# Editing a minibinder against V-type proton ATPase subunit E

The starting design is a 63-residue minibinder with three helices. It lays the first along a helical surface of its target, V-type proton ATPase subunit E from a Clostridiales bacterium, with the second helix alongside. Nobody has measured binding here: every structure and outcome is a computed prediction.

Target sequence: MSIEQIKDKILESAQQDARRIFDKAKMESRGKVYEAQRIADIKIREAKEKAIGDAMRLKSRKESIANLEARKMHLATKQEVISACFEEALAELRKLPKDRYIQLLAHKLEELEYREGEIVLNKEDLESIGEELLELVNRDGRKFVLSSDTLDILGGFVLRIGRVEMDSTLEMMVSSVRESITPEVVSVLFD

Starting design: NYKFPKATFIITPYVLIKESVDDDEEFEELKEIMKEKIKEKGEEENFEEFLEIMEEIYKELKN

Predicted starting complex, target first:
């Protein structure tokens, strides 16, 4: 084998080694790019899934808050209707026939179990029923008097006994039953 | 709109029975007064229902 043949074999081997090294580096580079793309695709998918999940939770929370706010508005409207029923009932009590109204006040005064005191009425009632009421409640030896002072009440009376005032107004009579009867009122209105 | 008149006609007789009805005679008198109120509101078709409600209230409060 000549020196030229040995030189040619060494050069050929170096060229094959260089090509092998280059080809290996190229494959490794392509592999790294594909793996990086795969990892990026996974990260994008995971971020999208998280964003969708976060959006759904935010939507659900906002819907829950909106539903609660709607129920609060509906409750307030129902309370207004309920209160309107009690105001109408109060107005109906004011429209009782005179004899029945006097009977109501006399019965209420008897329930208080006092035998004397100053009966305070509104101005209209003092003029229209005051004397008839007084005559009725004093028949059994009781010593009530009518006050010349009047109150700005819809109806009924306040009984003054020294420093004590007993509230027997129509407003108080309706208020005193409100808790007891509201469930039935609600049932009739909304069921 | 009979629901609103009906609800109001629970409250008024409840107050009146509680505060001023001691016996059956006074209760019957109250029923006649309430019949006139029902008639004024145009709820005559519901007389029996309103009177039944008054009977239940009377029984509950006085028995």
């Amino acid at each position: 084998m000549s020196i030229e043949q040995i030189k040619d074999k060494i050069l050929e081997s170096a060229q094959q080694d260089a090509r092998r090294i280059f080809d290996k580096a190229k494959m490794e580079s392509r592999g790294k790019v594909y793996e990086a793309q795969r990892i990026a695709d996974i990260k994008i998918r995971e971020a999208k899934e998280k964003a969708i999940g976060d959006a759904m939770r935010l939507k659900s929370r906002k819907e829950s808050i909106a539903n609660l706010e709607a129920r609060k508005m509906h409750l307030a409207t129902k309370q207004e209707v309920i209160s309107a029923c009690f105001e109408e009932a109060l107005a109906e009590l004011r429209k009782l026939p005179k004899d029945r109204y006097i009977q109501l006040l006399a019965h209420k005064l008897e329930e208080l179990e006092y035998r004397e005191g100053e009966i305070v009425l509104n101005k209209e009632d003092l003029e229209s029923i005051g004397e008839e009421l007084l005559e009725l409640v004093n028949r059994d030896g009781r010593k009530f008097v009518l006050s010349s002072d009047t109150l700005d009440i819809l109806g009924g009376f306040v009984l003054r006994i020294g420093r004590v005032e007993m509230d027997s107004t129509l407003e108080m009579m309706v208020s005193s039953v409100r808790e007891s009867i509201t469930p039935e009122v609600v049932s009739v209105l909304f069921d | 709109n009979y629901k609103f008149p009906k609800a109001t006609f629970i409250i008024t007789p409840y107050v009146l029975i509680k505060e001023s009805v001691d016996d059956d005679e006074e209760f019957e008198e109250l029923k006649e007064i309430m019949k006139e109120k029902i008639k004024e509101k145009g709820e005559e078709e519901n007389f029996e229902e309103f009177l039944e409600i008054m009977e239940e209230i009377y029984k509950e409060l006085k028995n």

On the binder's first helix, Phe4, Ala7, Ile11, Val15 and Leu16 meet a largely hydrophobic stretch of the target that includes Cys85, Phe86, Ala89, Leu93, Val177, Val185 and Leu189. Further along, binder Glu19 pairs with target Lys108, and the following loop hydrogen-bonds to target Arg100 and His107. From the second helix, binder Lys41 reaches target Glu88 and Glu92.

Each variant is made from, and compared with, the best design so far. Edits always refer to the binder.

## p.Lys3His, p.Glu19Arg and p.Asp22Glu

The predicted effect of p.Lys3His, p.Glu19Arg and p.Asp22Glu on binding is strongly negative. Binder Arg19 gains a salt bridge to target Glu111, but gives up the packing on Met173 and now faces Lys108 with a like charge. Binder Glu22 loses the aspartate's hydrogen bond to target His107. These losses may outweigh the closer contact of binder His3 with target Val188 and Leu189, and the starting design stays.

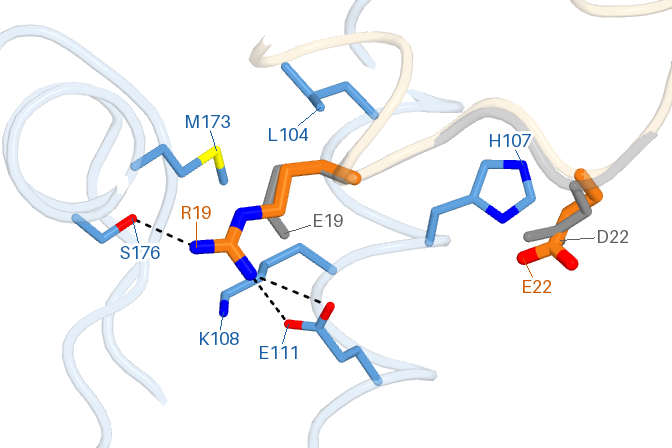
p.Glu19Arg and p.Asp22Glu near target His107, Lys108 and Glu111, with old side chains gray, new ones orange and target residues blue. Dashes in these pictures mark polar contacts in a single prediction; only those that persist from model to model count as bonds in the text.

## p.Ala7Leu, p.Ile11Val and p.Lys41Arg

With p.Ala7Leu, p.Ile11Val and p.Lys41Arg, predicted affinity falls far below that of the best design so far. No reliable bound arrangement emerges. Leucine may crowd the spot where binder Ala7 meets target Leu189, valine may underfill the hydrophobic site around target Phe86, and arginine could alter the pairing with target Glu88 and Glu92. I cannot separate these effects.

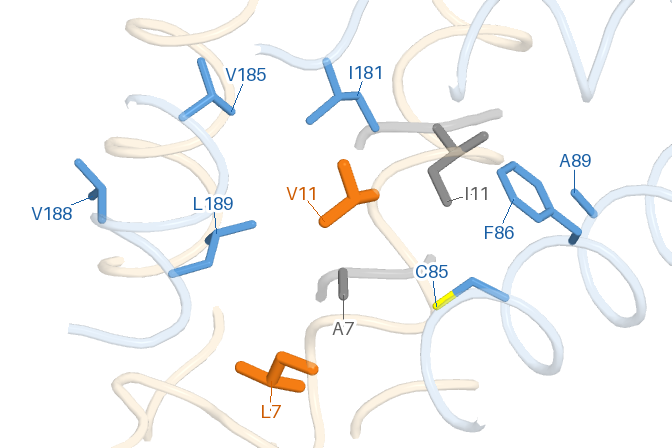
p.Ile11Val and p.Ala7Leu with target Phe86, Val185 and Leu189.

## p.Leu16Gln, p.Glu29Leu and p.Lys37Val

In the modelling, p.Leu16Gln, p.Glu29Leu and p.Lys37Val appear to compromise binding severely. The binder can no longer be placed with confidence. Its Leu16 rested on target Leu93, Leu96 and Leu104, an oily patch that should suit a polar amide poorly. Valine also cannot make the hydrogen bond from binder Lys37 to the backbone of target Lys95. Binder Glu29 had no lasting contact to lose.

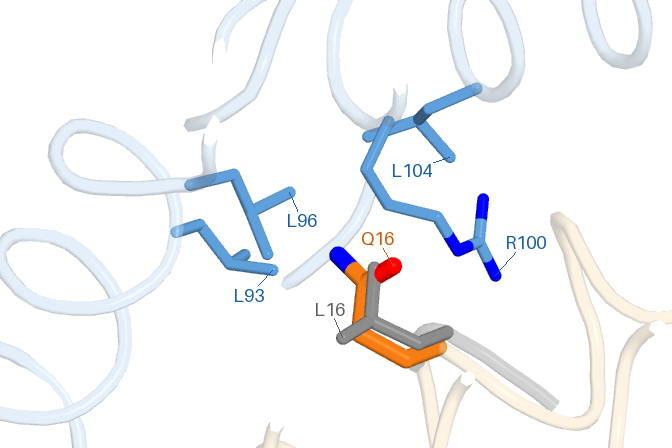
p.Leu16Gln, overlaid on the earlier design's pose, with target Leu93, Leu96 and Leu104.

## p.Phe4Met, p.Ile11Phe and p.Leu30Met

Given p.Phe4Met, p.Ile11Phe and p.Leu30Met, affinity is expected to drop sharply. The predicted placement is again uncertain. Binder Phe4 covered target Ala84, Cys85 and Glu88, while Leu30 only grazed target Arg100. A rigid ring may fit badly where binder Ile11 sat among target Cys85, Phe86, Ala89 and Val185, though the methionines could share the blame.

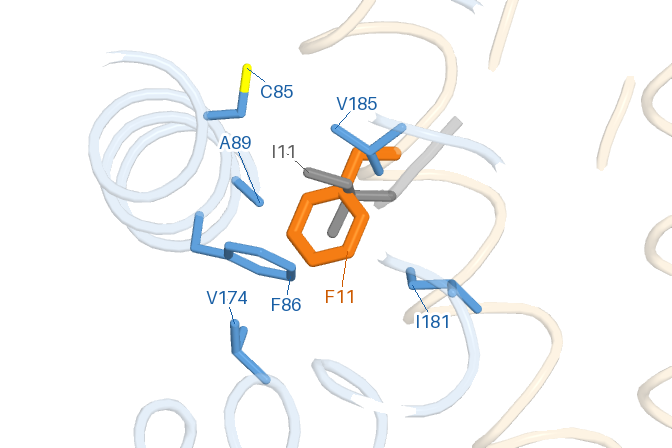
p.Ile11Phe among target Cys85, Phe86, Ala89 and Val185.

## p.Thr8Val

If you make p.Thr8Val, predicted binding goes up. Valine has nearly the shape of threonine, with a methyl in place of the hydroxyl. It keeps the contacts with target Glu88 and Ala89 and adds Cys85, while binder Lys3 settles against target Leu189. I infer that this spot on the first helix prefers a nonpolar group. This becomes the best design so far.

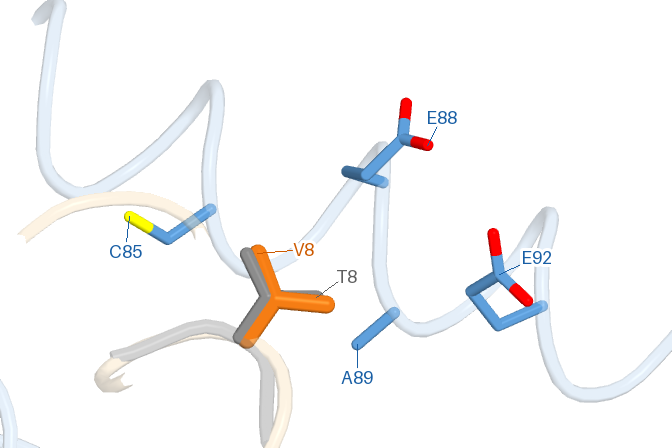
p.Thr8Val beside target Cys85, Glu88 and Ala89.

## p.Ile33Glu

Here we examine p.Ile33Glu, which greatly diminishes predicted binding. Binder Ile33, on the second helix, lay against target Arg100. A glutamate might look a natural partner for arginine, yet no dependable pose results. Arginine also offers a hydrocarbon stem, and nonpolar packing there is probably what the isoleucine supplied.

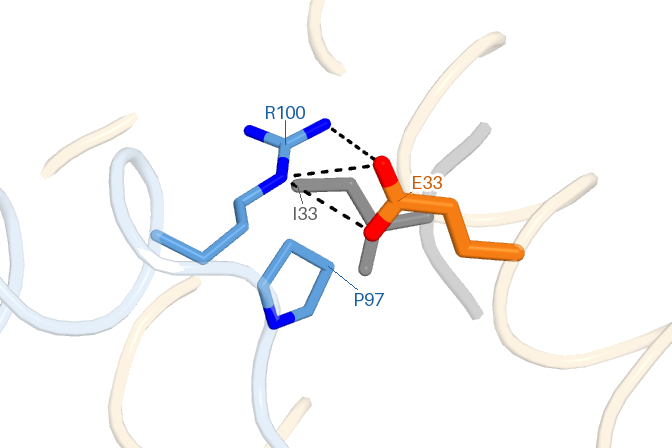
p.Ile33Glu next to target Pro97 and Arg100.

## p.Lys3Arg, p.Met34Gln and p.Lys37Arg

The computed effect of p.Lys3Arg, p.Met34Gln and p.Lys37Arg on binding is positive. Binder Arg3 keeps the lysine's packing on target Leu189 and adds hydrogen bonds to the backbone of Leu189 and Asp191, at the end of the target chain. Binder Arg37 retains the salt bridge that Lys37 makes to target Glu92 in the Val8 design, and leans on target Lys95 despite their like charges. Binder position 34 has no persistent contact either way.

Binder Thr12 also gains a hydrogen bond to the backbone of target Ala89 and packs against Glu92. Arginine's reach and extra donors plausibly help, but no edit is isolated. All three are carried forward with Val8.

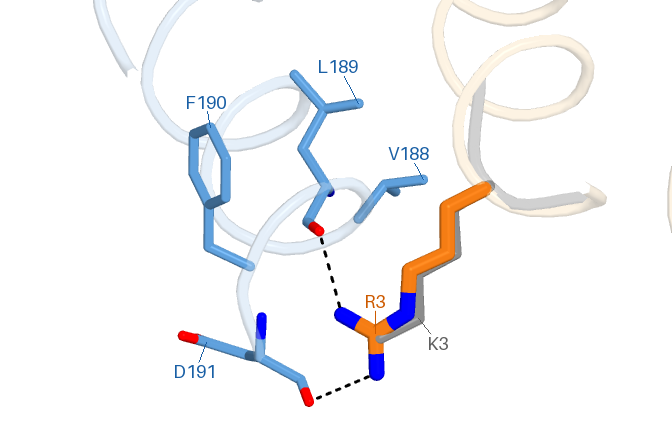
p.Lys3Arg with target Val188, Leu189, Phe190 and Asp191.

## p.Ile11Trp

The p.Ile11Trp variant has far lower predicted affinity than the best design so far, and no convincing pose. Binder Ile11 is enclosed by target Cys85, Phe86, Ala89, Ile181 and Val185, where an indole is probably too large. Together with the valine and phenylalanine variants, which carried other edits, this suggests a site that selects for shape as well as hydrophobicity.

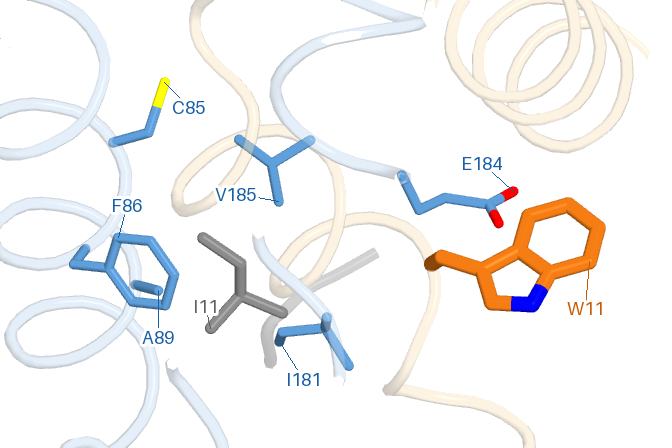
p.Ile11Trp, superposed on the earlier design's pose, with target Phe86, Ala89, Ile181 and Val185.

## p.Thr12Val, p.Tyr14His and p.Glu19Asp

By the prediction, p.Thr12Val, p.Tyr14His and p.Glu19Asp appear to weaken binding greatly. The complex is too uncertain to read new contacts from. Valine lacks the hydroxyl of binder Thr12, histidine offers target Val177 and Ile181 a smaller and more polar ring than binder Tyr14, and aspartate has less reach toward target Lys108 and Met173. Any of these could contribute.

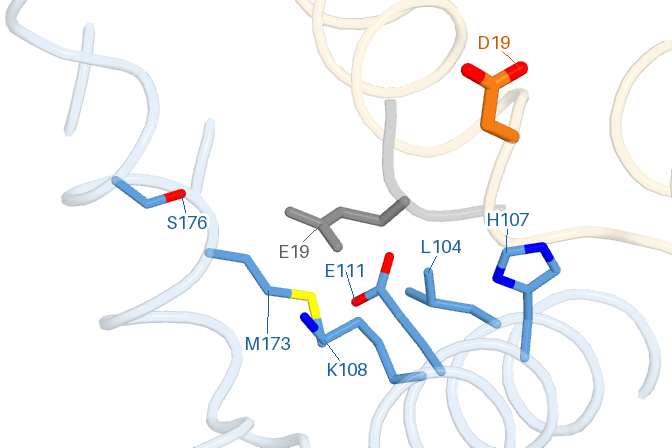
p.Glu19Asp, placed on the earlier design's pose, near target His107, Lys108 and Met173.

## p.Phe4Pro, p.Thr12Val and p.Glu19Asp

With p.Phe4Pro, p.Thr12Val and p.Glu19Asp, affinity is expected to decrease steeply. Binder Pro4 only brushes the target where phenylalanine packed, and neighbouring Arg3 loses its packing on target Leu189 and its hydrogen bond to Asp191. Binder Val12 loses the hydrogen bond to target Ala89, and binder Asp19 keeps its salt bridge but leaves target Met173. The grip seems to loosen along the whole helix.

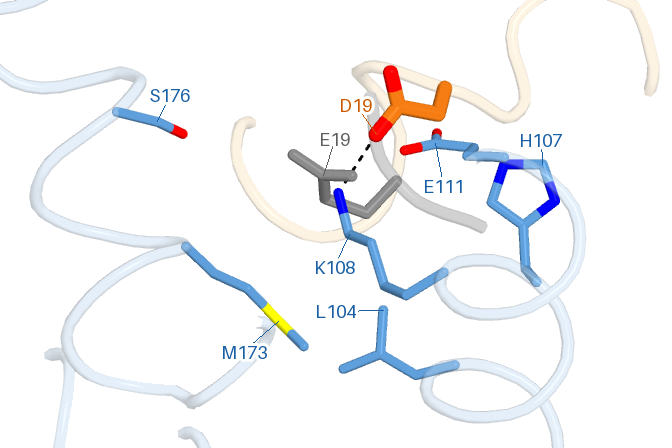
p.Glu19Asp with target Lys108, Glu111 and Met173.

## p.Glu52Gly

Make p.Glu52Gly and predicted binding stays about where it was. This position on the binder's third helix makes no regular contact with the target before or after. Glycine can destabilize a helix, but no cost is evident here, and the edit is not kept.

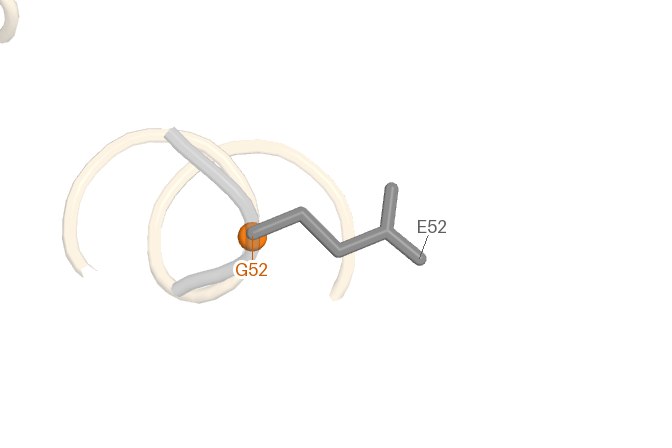
p.Glu52Gly, with no target residue near enough to draw.

## p.Glu19Asp, p.Ile38Val and p.Asn63Gly

Next come p.Glu19Asp, p.Ile38Val and p.Asn63Gly, which together reduce modelled binding substantially. Binder Asp19 still pairs with target Lys108 but loses Met173, and binder Lys41 now lies near the like charge of target Lys95. Binder positions 38 and 63 stay out of steady contact, so any effect of theirs is presumably indirect.

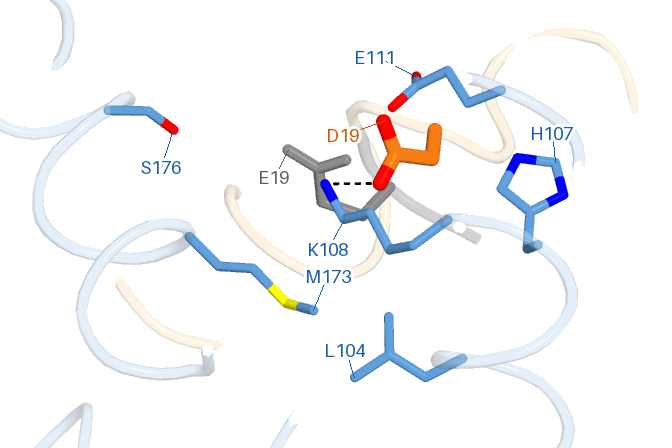
p.Glu19Asp near target His107, Lys108 and Met173.

## p.Thr12Val

The predicted effect of p.Thr12Val alone is strongly negative. Binder Val12 touches target Phe86 and Ala89, but loses the hydrogen bond to the Ala89 backbone and the packing on Glu92 and Leu93. Binder Lys41 again approaches target Lys95. The substitution that helped at binder position 8 hurts one turn away, perhaps because this hydroxyl has a partner and helps seat the helix in this design.

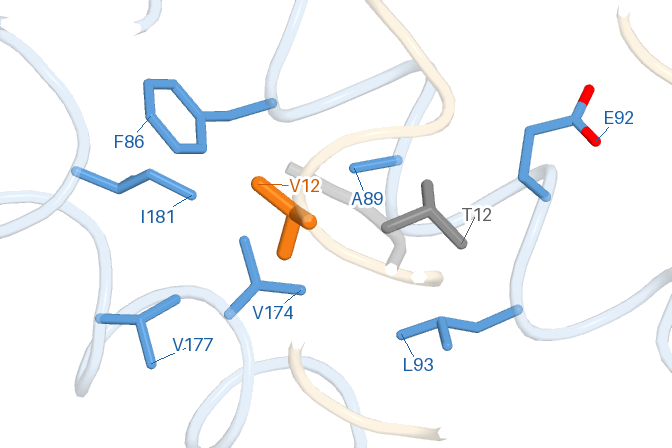
p.Thr12Val with target Phe86, Ala89, Glu92 and Leu93.

## p.Glu19Asp

With p.Glu19Asp alone, computed affinity is lower than in the best design so far. The salt bridge to target Lys108 and the backbone hydrogen bond to His107 survive, but the packing on Met173 goes. Since arginine lost that contact too, I suspect glutamate offers the best combination of charge and reach.

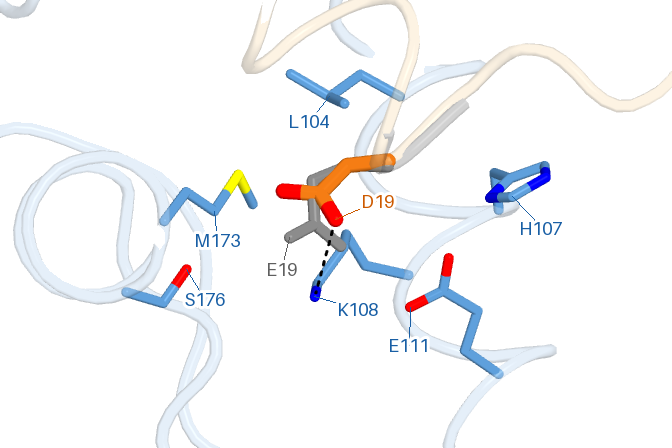
p.Glu19Asp beside target Lys108, Glu111 and Met173.

## p.Thr12Val, p.Ile33Val and p.Phe47Ile

In the modelling, p.Thr12Val, p.Ile33Val and p.Phe47Ile appear roughly neutral for binding. Binder Val12 again lacks the hydrogen bond, Val33 preserves the packing on target Pro97 and Arg100, and position 47 has no stable target contact. Binder Arg37 gains a hydrogen bond to the backbone of target Glu92. That might compensate, but the contacts do not really explain why valine at position 12 is tolerated here. Its cost evidently depends on context. None of these edits is kept.

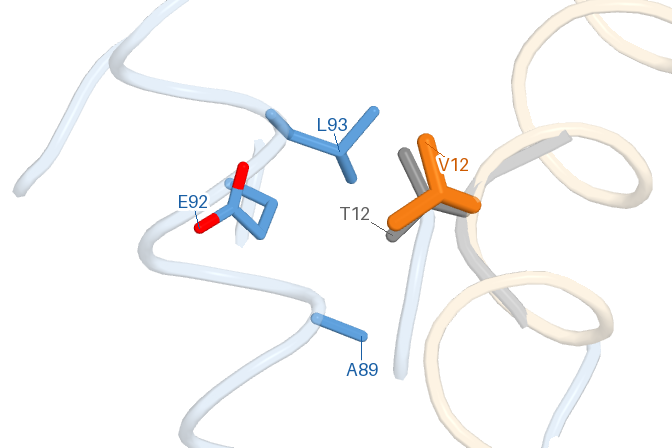
p.Thr12Val with target Ala89, Glu92 and Leu93.

## p.Asp24Pro

After p.Asp24Pro, affinity is expected to stay much the same. Neither residue engages the target, and the position lies at the start of the binder's second helix, where proline is often accommodated. The best design so far is unchanged.

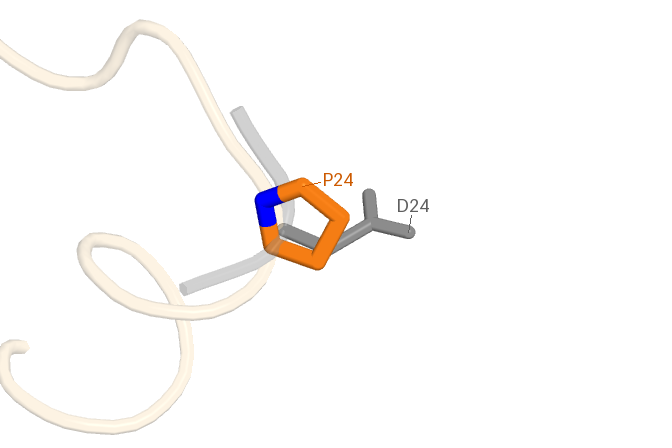
p.Asp24Pro, with no target residue within drawing range.

## p.Phe4Pro, p.Glu19Asp and p.Lys41Leu

If you combine p.Phe4Pro, p.Glu19Asp and p.Lys41Leu, predicted binding goes down a long way. Binder Pro4 merely skims target Glu88, Arg3 again loses Asp191 and its packing on Leu189 of the target, and Asp19 misses target Met173. Binder Leu41 cannot replace the salt bridge to target Glu92. New packing by binder Ala7 and Val8 apparently does not make up for this.

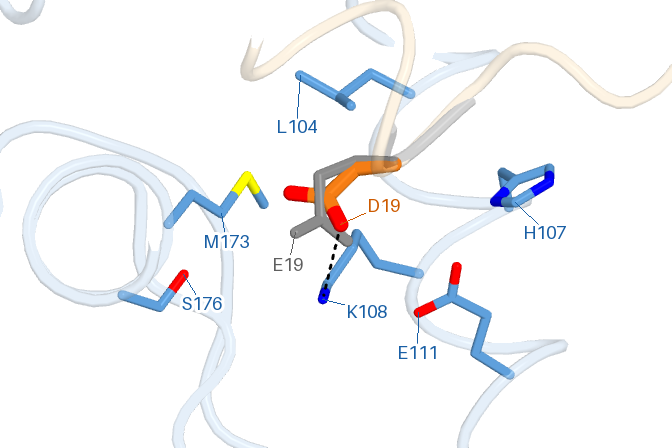
p.Glu19Asp with target His107, Lys108 and Met173.

## p.Val8Thr

Here we look at p.Val8Thr, which diminishes predicted binding. The restored threonine touches target Glu88 but loses Cys85 and Ala89. The reversal supports a preference for nonpolar packing at binder position 8, even with both arginines present, so valine stays.

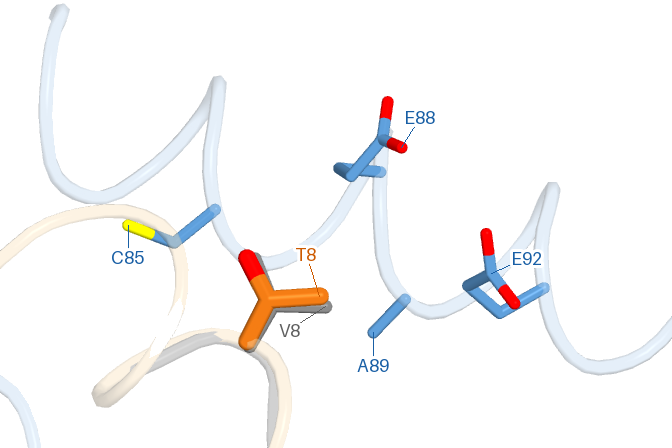
p.Val8Thr beside target Cys85, Glu88 and Ala89.

## What this target wants from a binder

The best design overall carries p.Lys3Arg, p.Thr8Val, p.Met34Gln and p.Lys37Arg. It is predicted to bind far better than the starting design, with a confidently modelled interface.

Final design: NYRFPKAVFIITPYVLIKESVDDDEEFEELKEIQKERIKEKGEEENFEEFLEIMEEIYKELKN

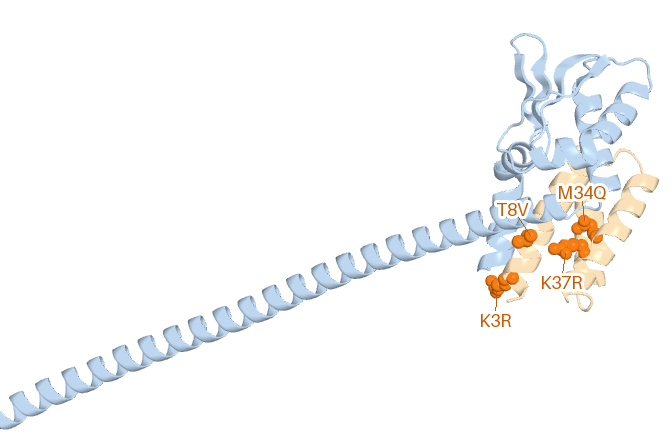
The final complex, with the target pale blue, the binder pale orange and side chains that differ from the start as orange spheres.

The predictions favor a closely fitted, mostly nonpolar first helix. The clearest evidence is for binder Val8 against target Cys85 and Ala89, and Ile11 in the site around target Phe86 and Val185. Binder Phe4, Ala7, Tyr14 and Leu16 extend that surface, though they were changed only in combinations, and Val15 was never varied. On the second helix, position 33 suits a branched hydrophobic residue against target Pro97 and Arg100.

They also favor polar groups with specific partners. Binder Thr12 bonds to the backbone of target Ala89, although one combination does without it, and binder Glu19 reaches both Lys108 and Met173. Binder Arg3 by the target's chain end, and Arg37 and Lys41 by target Glu92, belong to the preferred design, but their individual contributions are unresolved.

The predictions argue against bulky rings at binder position 11, a hydroxyl at 8, a negative charge at 33, and a shorter side chain at 19. Proline at 4, glutamine at 16 and arginine at 19 are suspect from their combinations. Single edits away from the interface, at binder positions 24 and 52, leave predicted binding about the same.